The target is a bacterial transposase.

Target sequence: MMKRFAEGASRIFLACGFTDFRKQIPGLVATVTLNFKLDPYNSSYVFIFCNRRKDSIKVLRYDYNGFVLATKKLLDDMKFQWPRTPDEVKEITFQQVEWLLQGLEIDQKKAHHQVKIDHKNGCF

Starting minibinder sequence: QELEEERVFRFNFDAEEVLGLSEEELSRFTRRLMAEKGPEALEWDRLDREDYEEVDEEERRRRAQ

Here is the predicted structure of the unmutated complex.
């Protein structure tokens, strides 16, 4: 569910550091607008936030009929490996979202590269 | 036992309306939205509020320095 939600976005923004989820959708929209200076109505943008316990994330997207909030909570004291730089928003790739959802860090130095899909390589 | 739970909620509100609200007004607005969505949304909202209590306590300690 969450992967398909982020997969359709043209730009994905991760709120580095931790977010107080008491804010819910109205507060998250205000954060995007006021703190990140980004347009929360751009339906091609997806915004991702993590709570302080690192066991929950929220994904925010506008789709013309309202603000959609997808939330995911890990059980049994499992944690997301969230970037620790507070007060910053970072644009990330869909591959980094996939790693995040698997419990990995968004920077994977040893990951096998999936070559961007090259359907043909006429020179090799 | 499941290791994760996921939920998707949709809310219709005007972003400009919430940008002008005080913290108290925003809190009331949020509670109304969750209540309108029903018991599942209220339960997830409760869980989120419980998570933040630790953060508020840490903030209070820092201010007291």
């Amino acid at each position: 569910m969450m992967k398909r939600f982020a997969e359709g976005a043209s730009r994905i923004f991760l709120a580095c550091g931790f977010t107080d989820f008491r804010k819910q959708i109205p507060g998250l929209v205000a954060t995007v607008t006021l703190n990140f200076k980004l347009d929360p109505y751009n339906s091609s943008y997806v915004f991702i936030f993590c709570n302080r316990r690192k066991d929950s994330i929220k994904v925010l997207r506008y789709d013309y009929n309202g603000f959609v909030l997808a939330t995911k909570k890990l059980l049994d004291d499992m944690k997301f490996q969230w970037p620790r730089t507070p007060d910053e928003v970072k644009e990330i790739t869909f591959q980094q979202v996939e790693w995040l959802l698997q419990g990995l860090e968004i920077d994977q130095k040893k990951a096998h590269h999936q070559v961007k899909i090259d359907h043909k390589n006429g020179c090799f | 036992q499941e290791l994760e739970e996921e939920r998707v909620f949709r809310f219709n509100f005007d972003a400009e309306e919430v940008l002008g609200l005080s913290e108290e007004e925003l809190s009331r607005f949020t509670r109304r939205l969750m209540a309108e969505k029903g018991p599942e949304a209220l339960e997830w909202d409760r869980l989120d509020r419980e998570d933040y209590e630790e953060v508020d306590e840490e903030e209070r300690r820092r201010r007291a320095q």

All structures and outcomes here are computed predictions, not measurements, and real binding may differ.

How does Q1S/F11Y change the starting design's binding? It sharply erodes predicted binding. Binder Gln1 has no stable contact, while Phe11 rests against target Ile25 and pairs its backbone with target Phe67. The added hydroxyl may suit that nonpolar spot poorly, but the variant cannot be placed reliably, and neither replacement is tested alone.

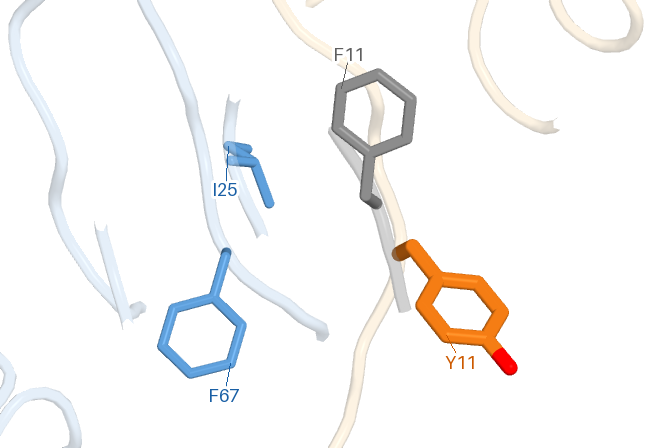
F11Y overlaid on the earlier pose, with the old side chain gray, the new one orange, and target Ile25 and Phe67 blue. The close-ups each come from a single predicted structure, whose polar contacts are dashed; the discussion ignores those that don't recur across predictions.

What is the binding outcome of F9S/E50L? A predicted reduction. Binder Phe9 makes a backbone hydrogen bond with target Leu69, and binder Glu50 has no lasting partner. Serine could make the same bond but may support the strand less well, though the variant's position is too uncertain to tell.

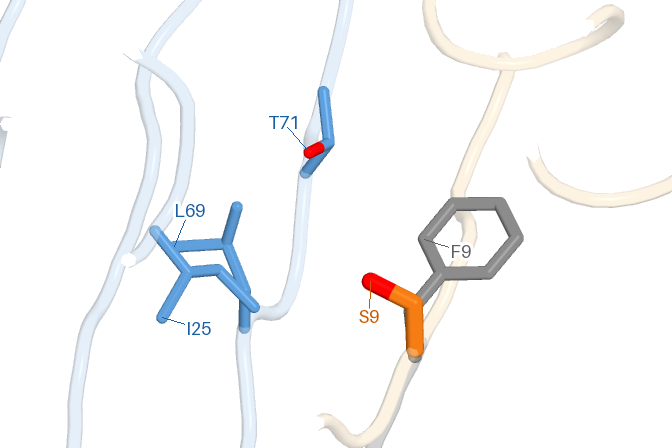
F9S beside target Ile25, Leu69 and Thr71.

If the best design so far acquires F13Y, which way would binding move? Steeply downward, the model predicts. Binder Phe13 nestles among target Ile25, Pro26, Val29 and Phe67, and with tyrosine no dependable complex emerges. Burying a hydroxyl in this hydrophobic patch is probably costly.

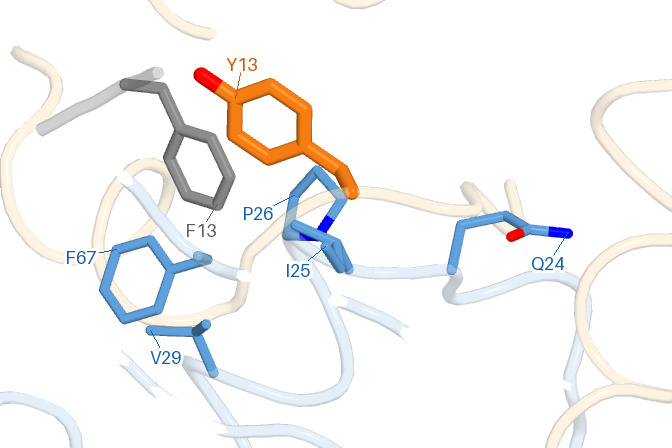
F13Y overlaid on the earlier pose, near target Ile25, Pro26, Val29 and Phe67.

Is F13Q/T30D likely to make the binder stickier? No, it is predicted to be far less sticky, with no clear docking position. Glutamine brings a polar amide to the same hydrophobic patch, while aspartate adds a charge where binder Thr30 meets target Gln24. Either could contribute.

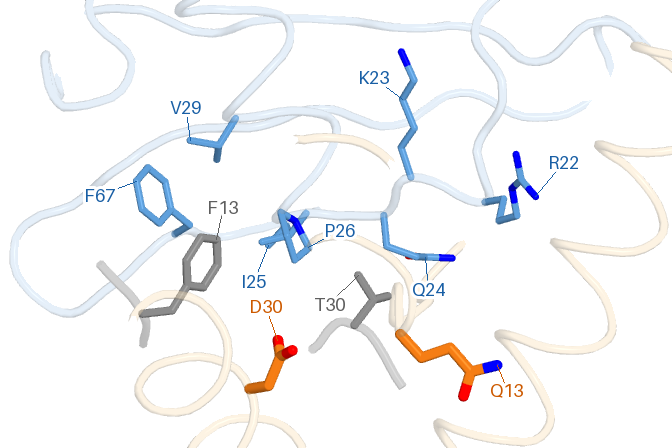
F13Q/T30D overlaid on the earlier pose, near target Gln24, Ile25, Pro26 and Phe67.

How does E4A/F13Y affect the favorability of binding? It drops steeply in the prediction, and the binder's placement is again unresolved. Alanine cannot keep binder Glu4's salt bridge to target Lys72, but F13Y alone already brings a large loss, so this round says little about position 4.

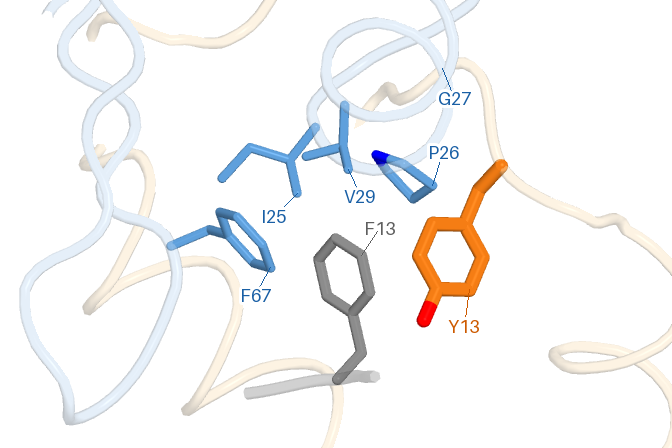
F13Y overlaid on the earlier pose, among target Ile25, Pro26, Gly27, Val29 and Phe67.

Is W44Q a gain-of-affinity replacement? Yes, predicted affinity improves, and this becomes the best design so far. Trp44, in the binder's third helix, lies against target Thr71 and Lys73. Glutamine only grazes target Gln24 and Thr71, and binder Val8 loses touch with target Met1. These thinner contacts do not explain the gain, although the bulky ring may have been an awkward fit.

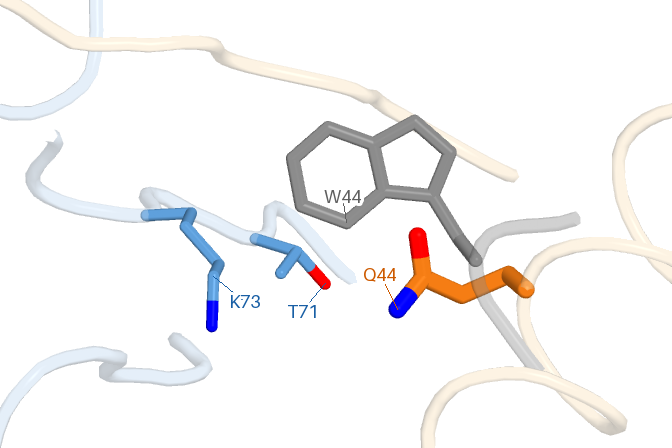
W44Q beside target Thr71 and Lys73.

What does R7Q/D51Q do to binding? It leaves predicted binding about as is, and is not kept. Binder position 7 retains its backbone hydrogen bond with target Thr71, and position 51 still leans on target Arg53. Neither contact requires a charge, which may explain the tolerance, though binder Arg10 slips off target Val68.

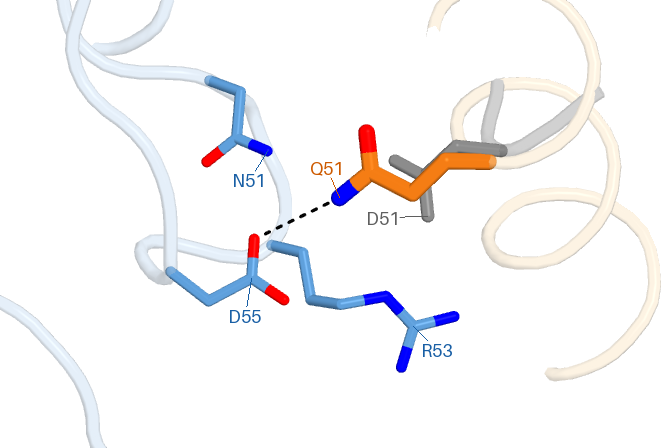
D51Q beside target Asn51, Arg53 and Asp55.

What comes of F13V? A large reduction in predicted binding, with no trustworthy bound arrangement. Valine is hydrophobic but short and branched, so it probably cannot span target Ile25, Pro26, Val29 and Phe67 as the binder's phenyl ring does.

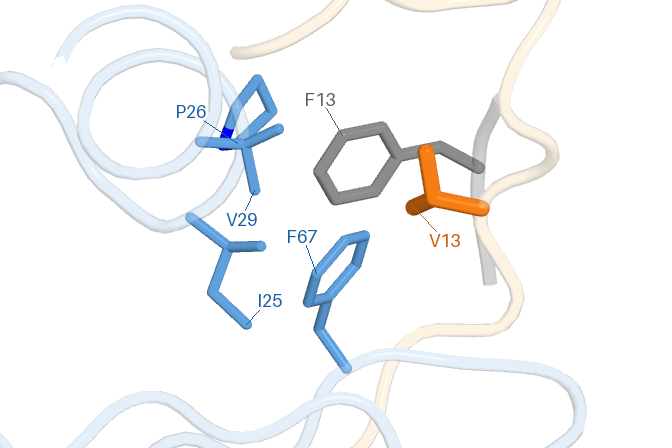
F13V among target Ile25, Pro26, Val29 and Phe67.

Suppose the best design so far takes on D48L/Y52H: where would binding go? Far downward, by prediction, and the model cannot settle on a complex. Binder Asp48 touches target Phe21, hydrogen-bonds to Gln24 and forms a salt bridge with Lys58, and leucine can make neither polar link. Histidine also replaces the binder ring lying against target Asp20, Arg22 and Arg52, so the cause is not isolated.

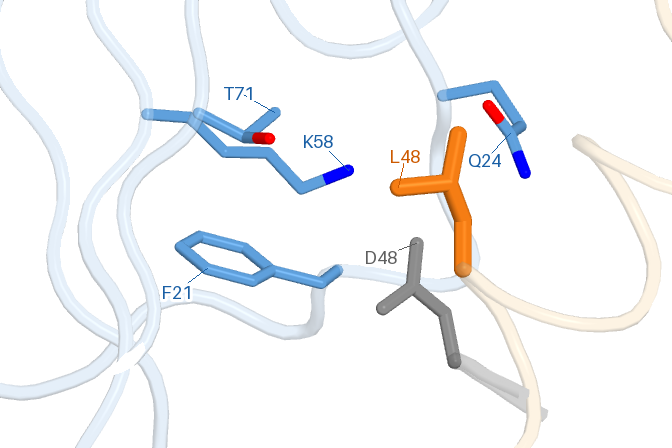
D48L near target Phe21, Gln24, Lys58 and Thr71.

Would F13L/L26V make the binder stickier? No, the expectation is much weaker binding, without a reliable pose. Binder Phe13 and Leu26 both touch target Pro26, and shrinking them together may leave the hydrophobic patch poorly covered.

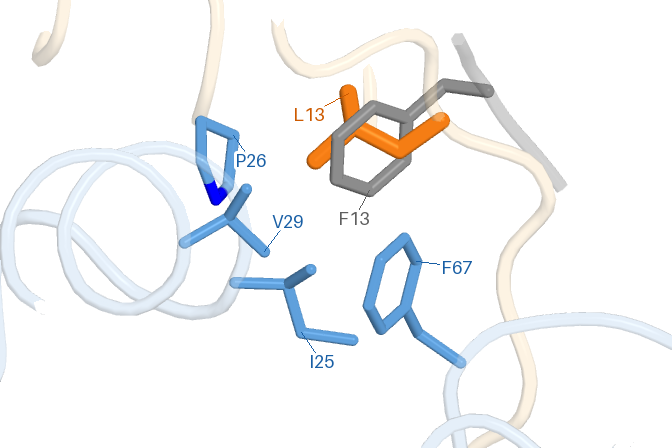
F13L among target Ile25, Pro26, Val29 and Phe67.

Does binding become more or less favorable with E4S/L42E? More favorable, as computed, and both replacements are carried forward. Binder Ser4 gives up the salt bridge to target Lys72 but still touches that residue and adds Leu74, while binder Val8 regains target Met1. Binder position 42 has no consistent target contact before or after, so any effect there is probably indirect. Neither replacement can take sole credit.

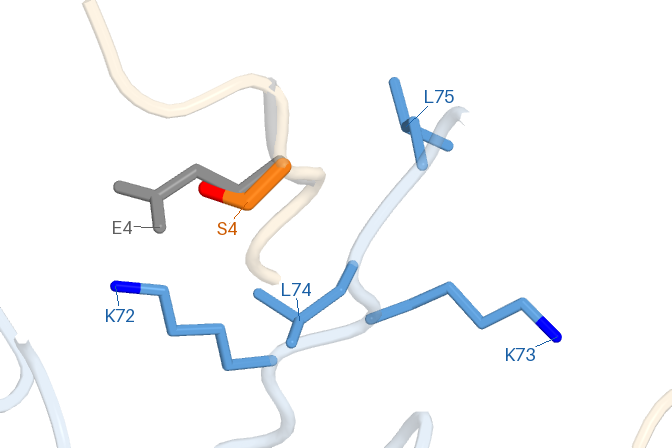
E4S beside target Lys72, Lys73, Leu74 and Leu75.

Does R7E raise affinity? No, it greatly reduces predicted affinity. The backbone hydrogen bond with target Thr71 survives, and binder Val18 gains contact with target Pro26. However, binder Tyr52 loses its backbone hydrogen bond to target Arg52, and binder Glu58 its salt bridge to target Arg53. Since glutamine is tolerated at position 7 in an earlier pair, the trouble may be added negative charge on an already acidic binder.

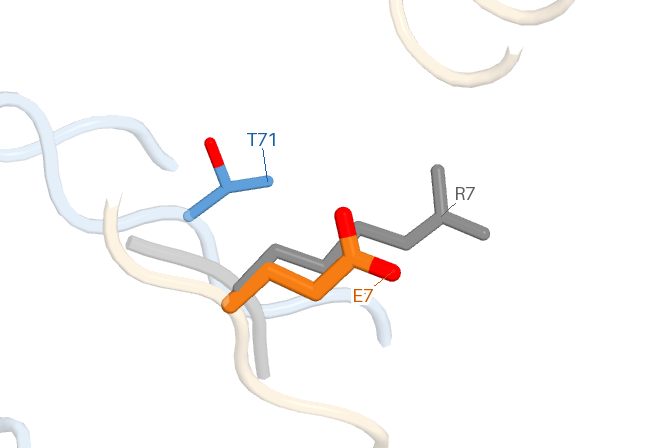
R7E beside target Thr71.

How does N12Q alter binding? Predicted binding stays about level, so the binder keeps Asn12. This loop residue only brushes target Asn65 and Gly66, whereas the longer glutamine lies against Asn65 and hydrogen-bonds to its backbone. The new bond may merely repay the cost of displacing water.

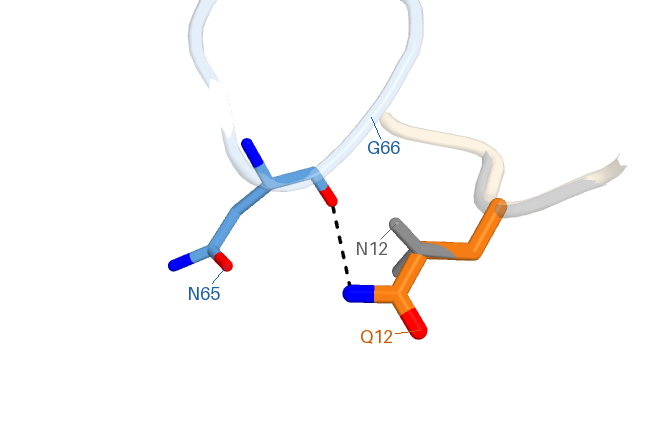
N12Q beside target Asn65 and Gly66.

What is the outcome of V18F? A large predicted reduction in binding. Val18, in the binder's first helix, hardly reaches target Pro26, while phenylalanine presses on both Pro26 and Val29. Yet binder Phe13 and Leu26 lose their own contacts with that proline, suggesting that the new ring crowds out better-placed neighbors.

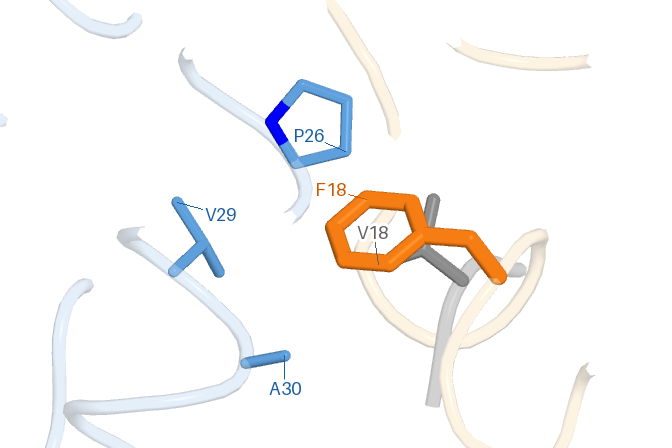
V18F near target Pro26, Val29 and Ala30.

With E2P/Y52E added to the best design so far, which way would binding move? Upward, the model predicts, and both are kept. Binder Glu52 preserves tyrosine's contacts and adds a salt bridge to target Arg52 and a hydrogen bond to the backbone of target Phe21. Nearby target arginines may offset its closeness to the target's acidic Asp20. Binder Asp51 and Asp56 gain salt bridges to target Lys73 and Arg22, respectively, while those from binder Glu2 to target Lys72 and binder Glu58 to target Arg53 disappear. Pro2 has no stable contact, but its share in the gain is unknown.

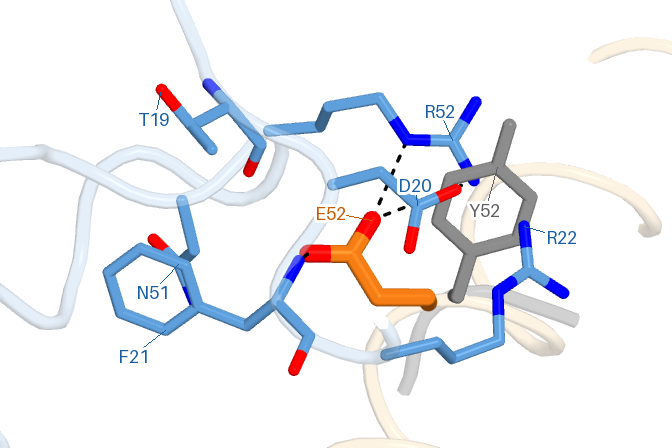
Y52E among target Asp20, Phe21, Arg22 and Arg52.

Is D45R/E52Q likely to tighten the binder's grip? No, the predicted grip is far weaker. Binder Arg45 still touches target Gln24 but loses aspartate's hydrogen bond. Binder Gln52 loses glutamate's links to target Phe21 and Arg52, and binder Asp56 no longer pairs with that arginine. Together the replacements make the helix less acidic, which probably suits this basic surface poorly.

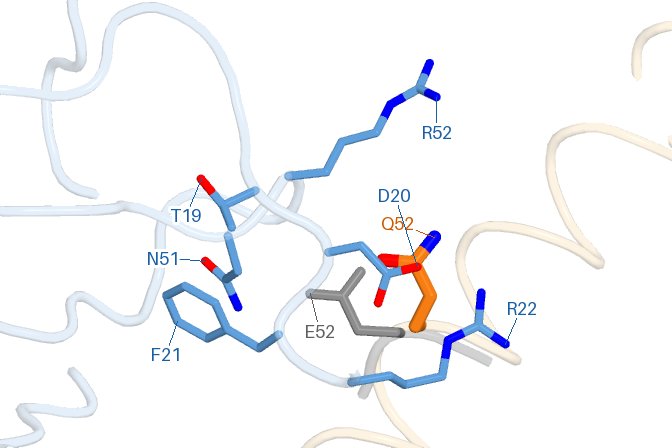
E52Q among target Asp20, Phe21, Arg22 and Arg52.

How is the favorability of binding affected by F11L/D56N? It falls sharply in the model. Binder Leu11 keeps the contact with target Ile25 and the backbone bond with Phe67, but binder Leu33 and Arg7 stop packing against target Pro26 and Thr71, respectively. Binder Asn56 trades salt bridges with target Arg22 and Arg52 for a hydrogen bond to the latter. Looser packing and weaker attraction may both matter, despite a new bridge from binder Glu59 to target Arg52.

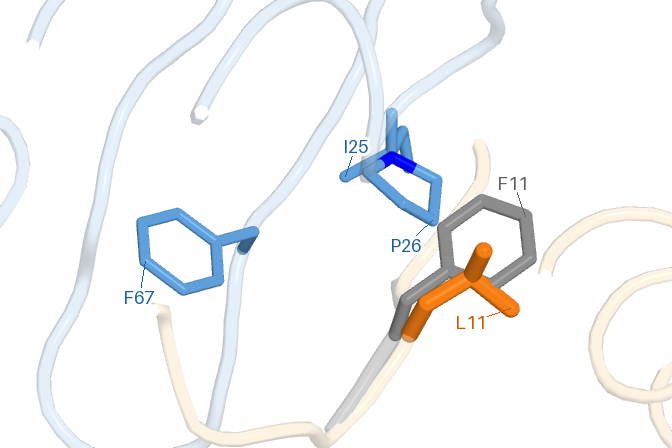
F11L near target Ile25, Pro26 and Phe67.

Does A15V/E52Y bring a gain in affinity? No, predicted affinity declines. Binder Val15 keeps alanine's hold on target Tyr41 and adds Val29, Pro40 and Phe67. Restoring binder Tyr52, however, removes the salt bridge to target Arg52, and the bridges from binder Asp51 to target Lys73 and binder Asp56 to target Arg22 also go. The added packing apparently does not compensate.

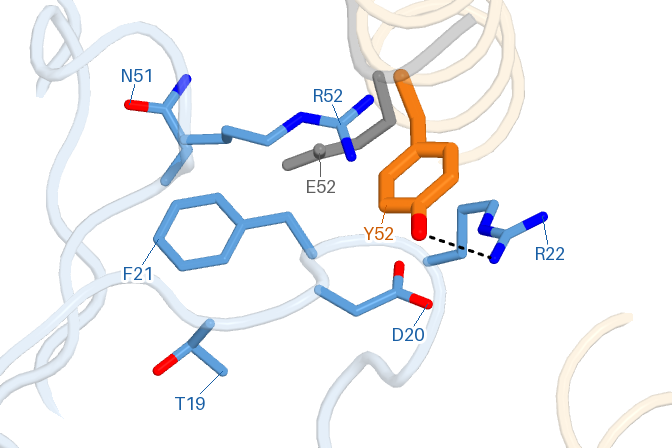
E52Y among target Asp20, Phe21, Arg22 and Arg52.

How does E6V change binding? It leaves predicted binding essentially as is, and is not adopted. Binder Glu6 forms a salt bridge with target Lys72 and a hydrogen bond to the backbone of target Met2. Valine simply rests against both, perhaps making up in packing what it loses in polar bonds.

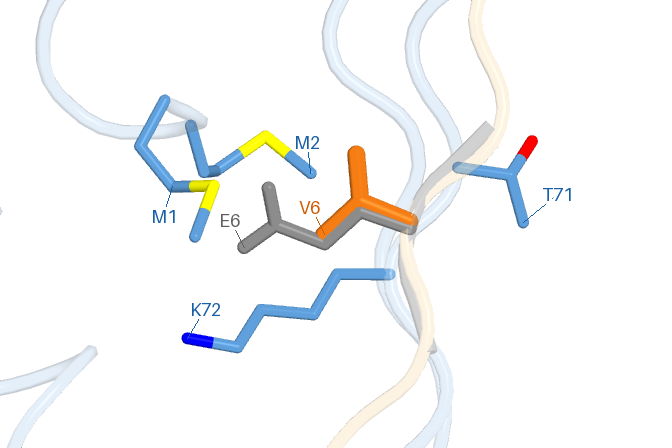
E6V near target Met1, Met2, Thr71 and Lys72.

Which variant ranks highest overall? The one carrying E2P/E4S/L42E/W44Q/Y52E, which is predicted to bind far better than the start, with a confidently modelled interface.

Its sequence: QPLSEERVFRFNFDAEEVLGLSEEELSRFTRRLMAEKGPEAEEQDRLDREDEEEVDEEERRRRAQ

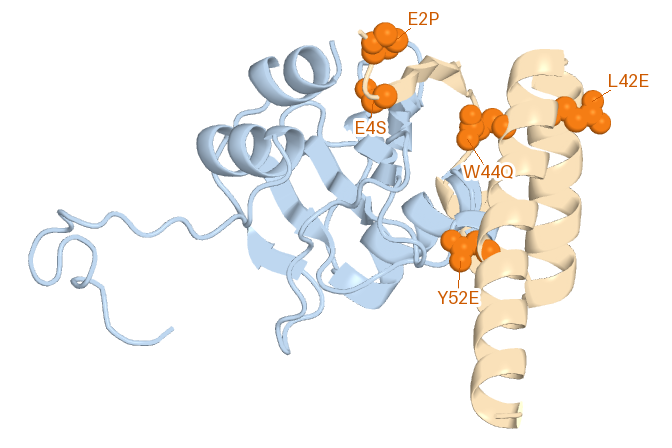
The whole final complex, with the target pale blue, the binder pale orange and side chains that differ from the start as orange spheres.

What does this target want from a binder? The predictions favor backbone pairing from binder positions 3, 5, 7, 9 and 11 along the target stretch from Leu75 to Phe67. Beside it, they favor phenylalanine at binder position 13, covering target Ile25, Pro26, Val29 and Phe67 with support from binder Phe11, Leu26, Phe29 and Leu33. On the binder's third helix they favor acidic side chains: Asp45 and Asp48 toward target Gln24, with Asp48 also reaching target Lys58, and Glu52 and Asp56 toward target Arg22 and Arg52. That preference rests on paired replacements, as does the case for binder Ser4, Phe9 and Phe11. Glutamine is favored over tryptophan at position 44.

The predictions argue against smaller or more polar side chains at binder position 13, a bulky ring at 18 and a negative charge at 7, and they do not reward extra contacts that displace established ones.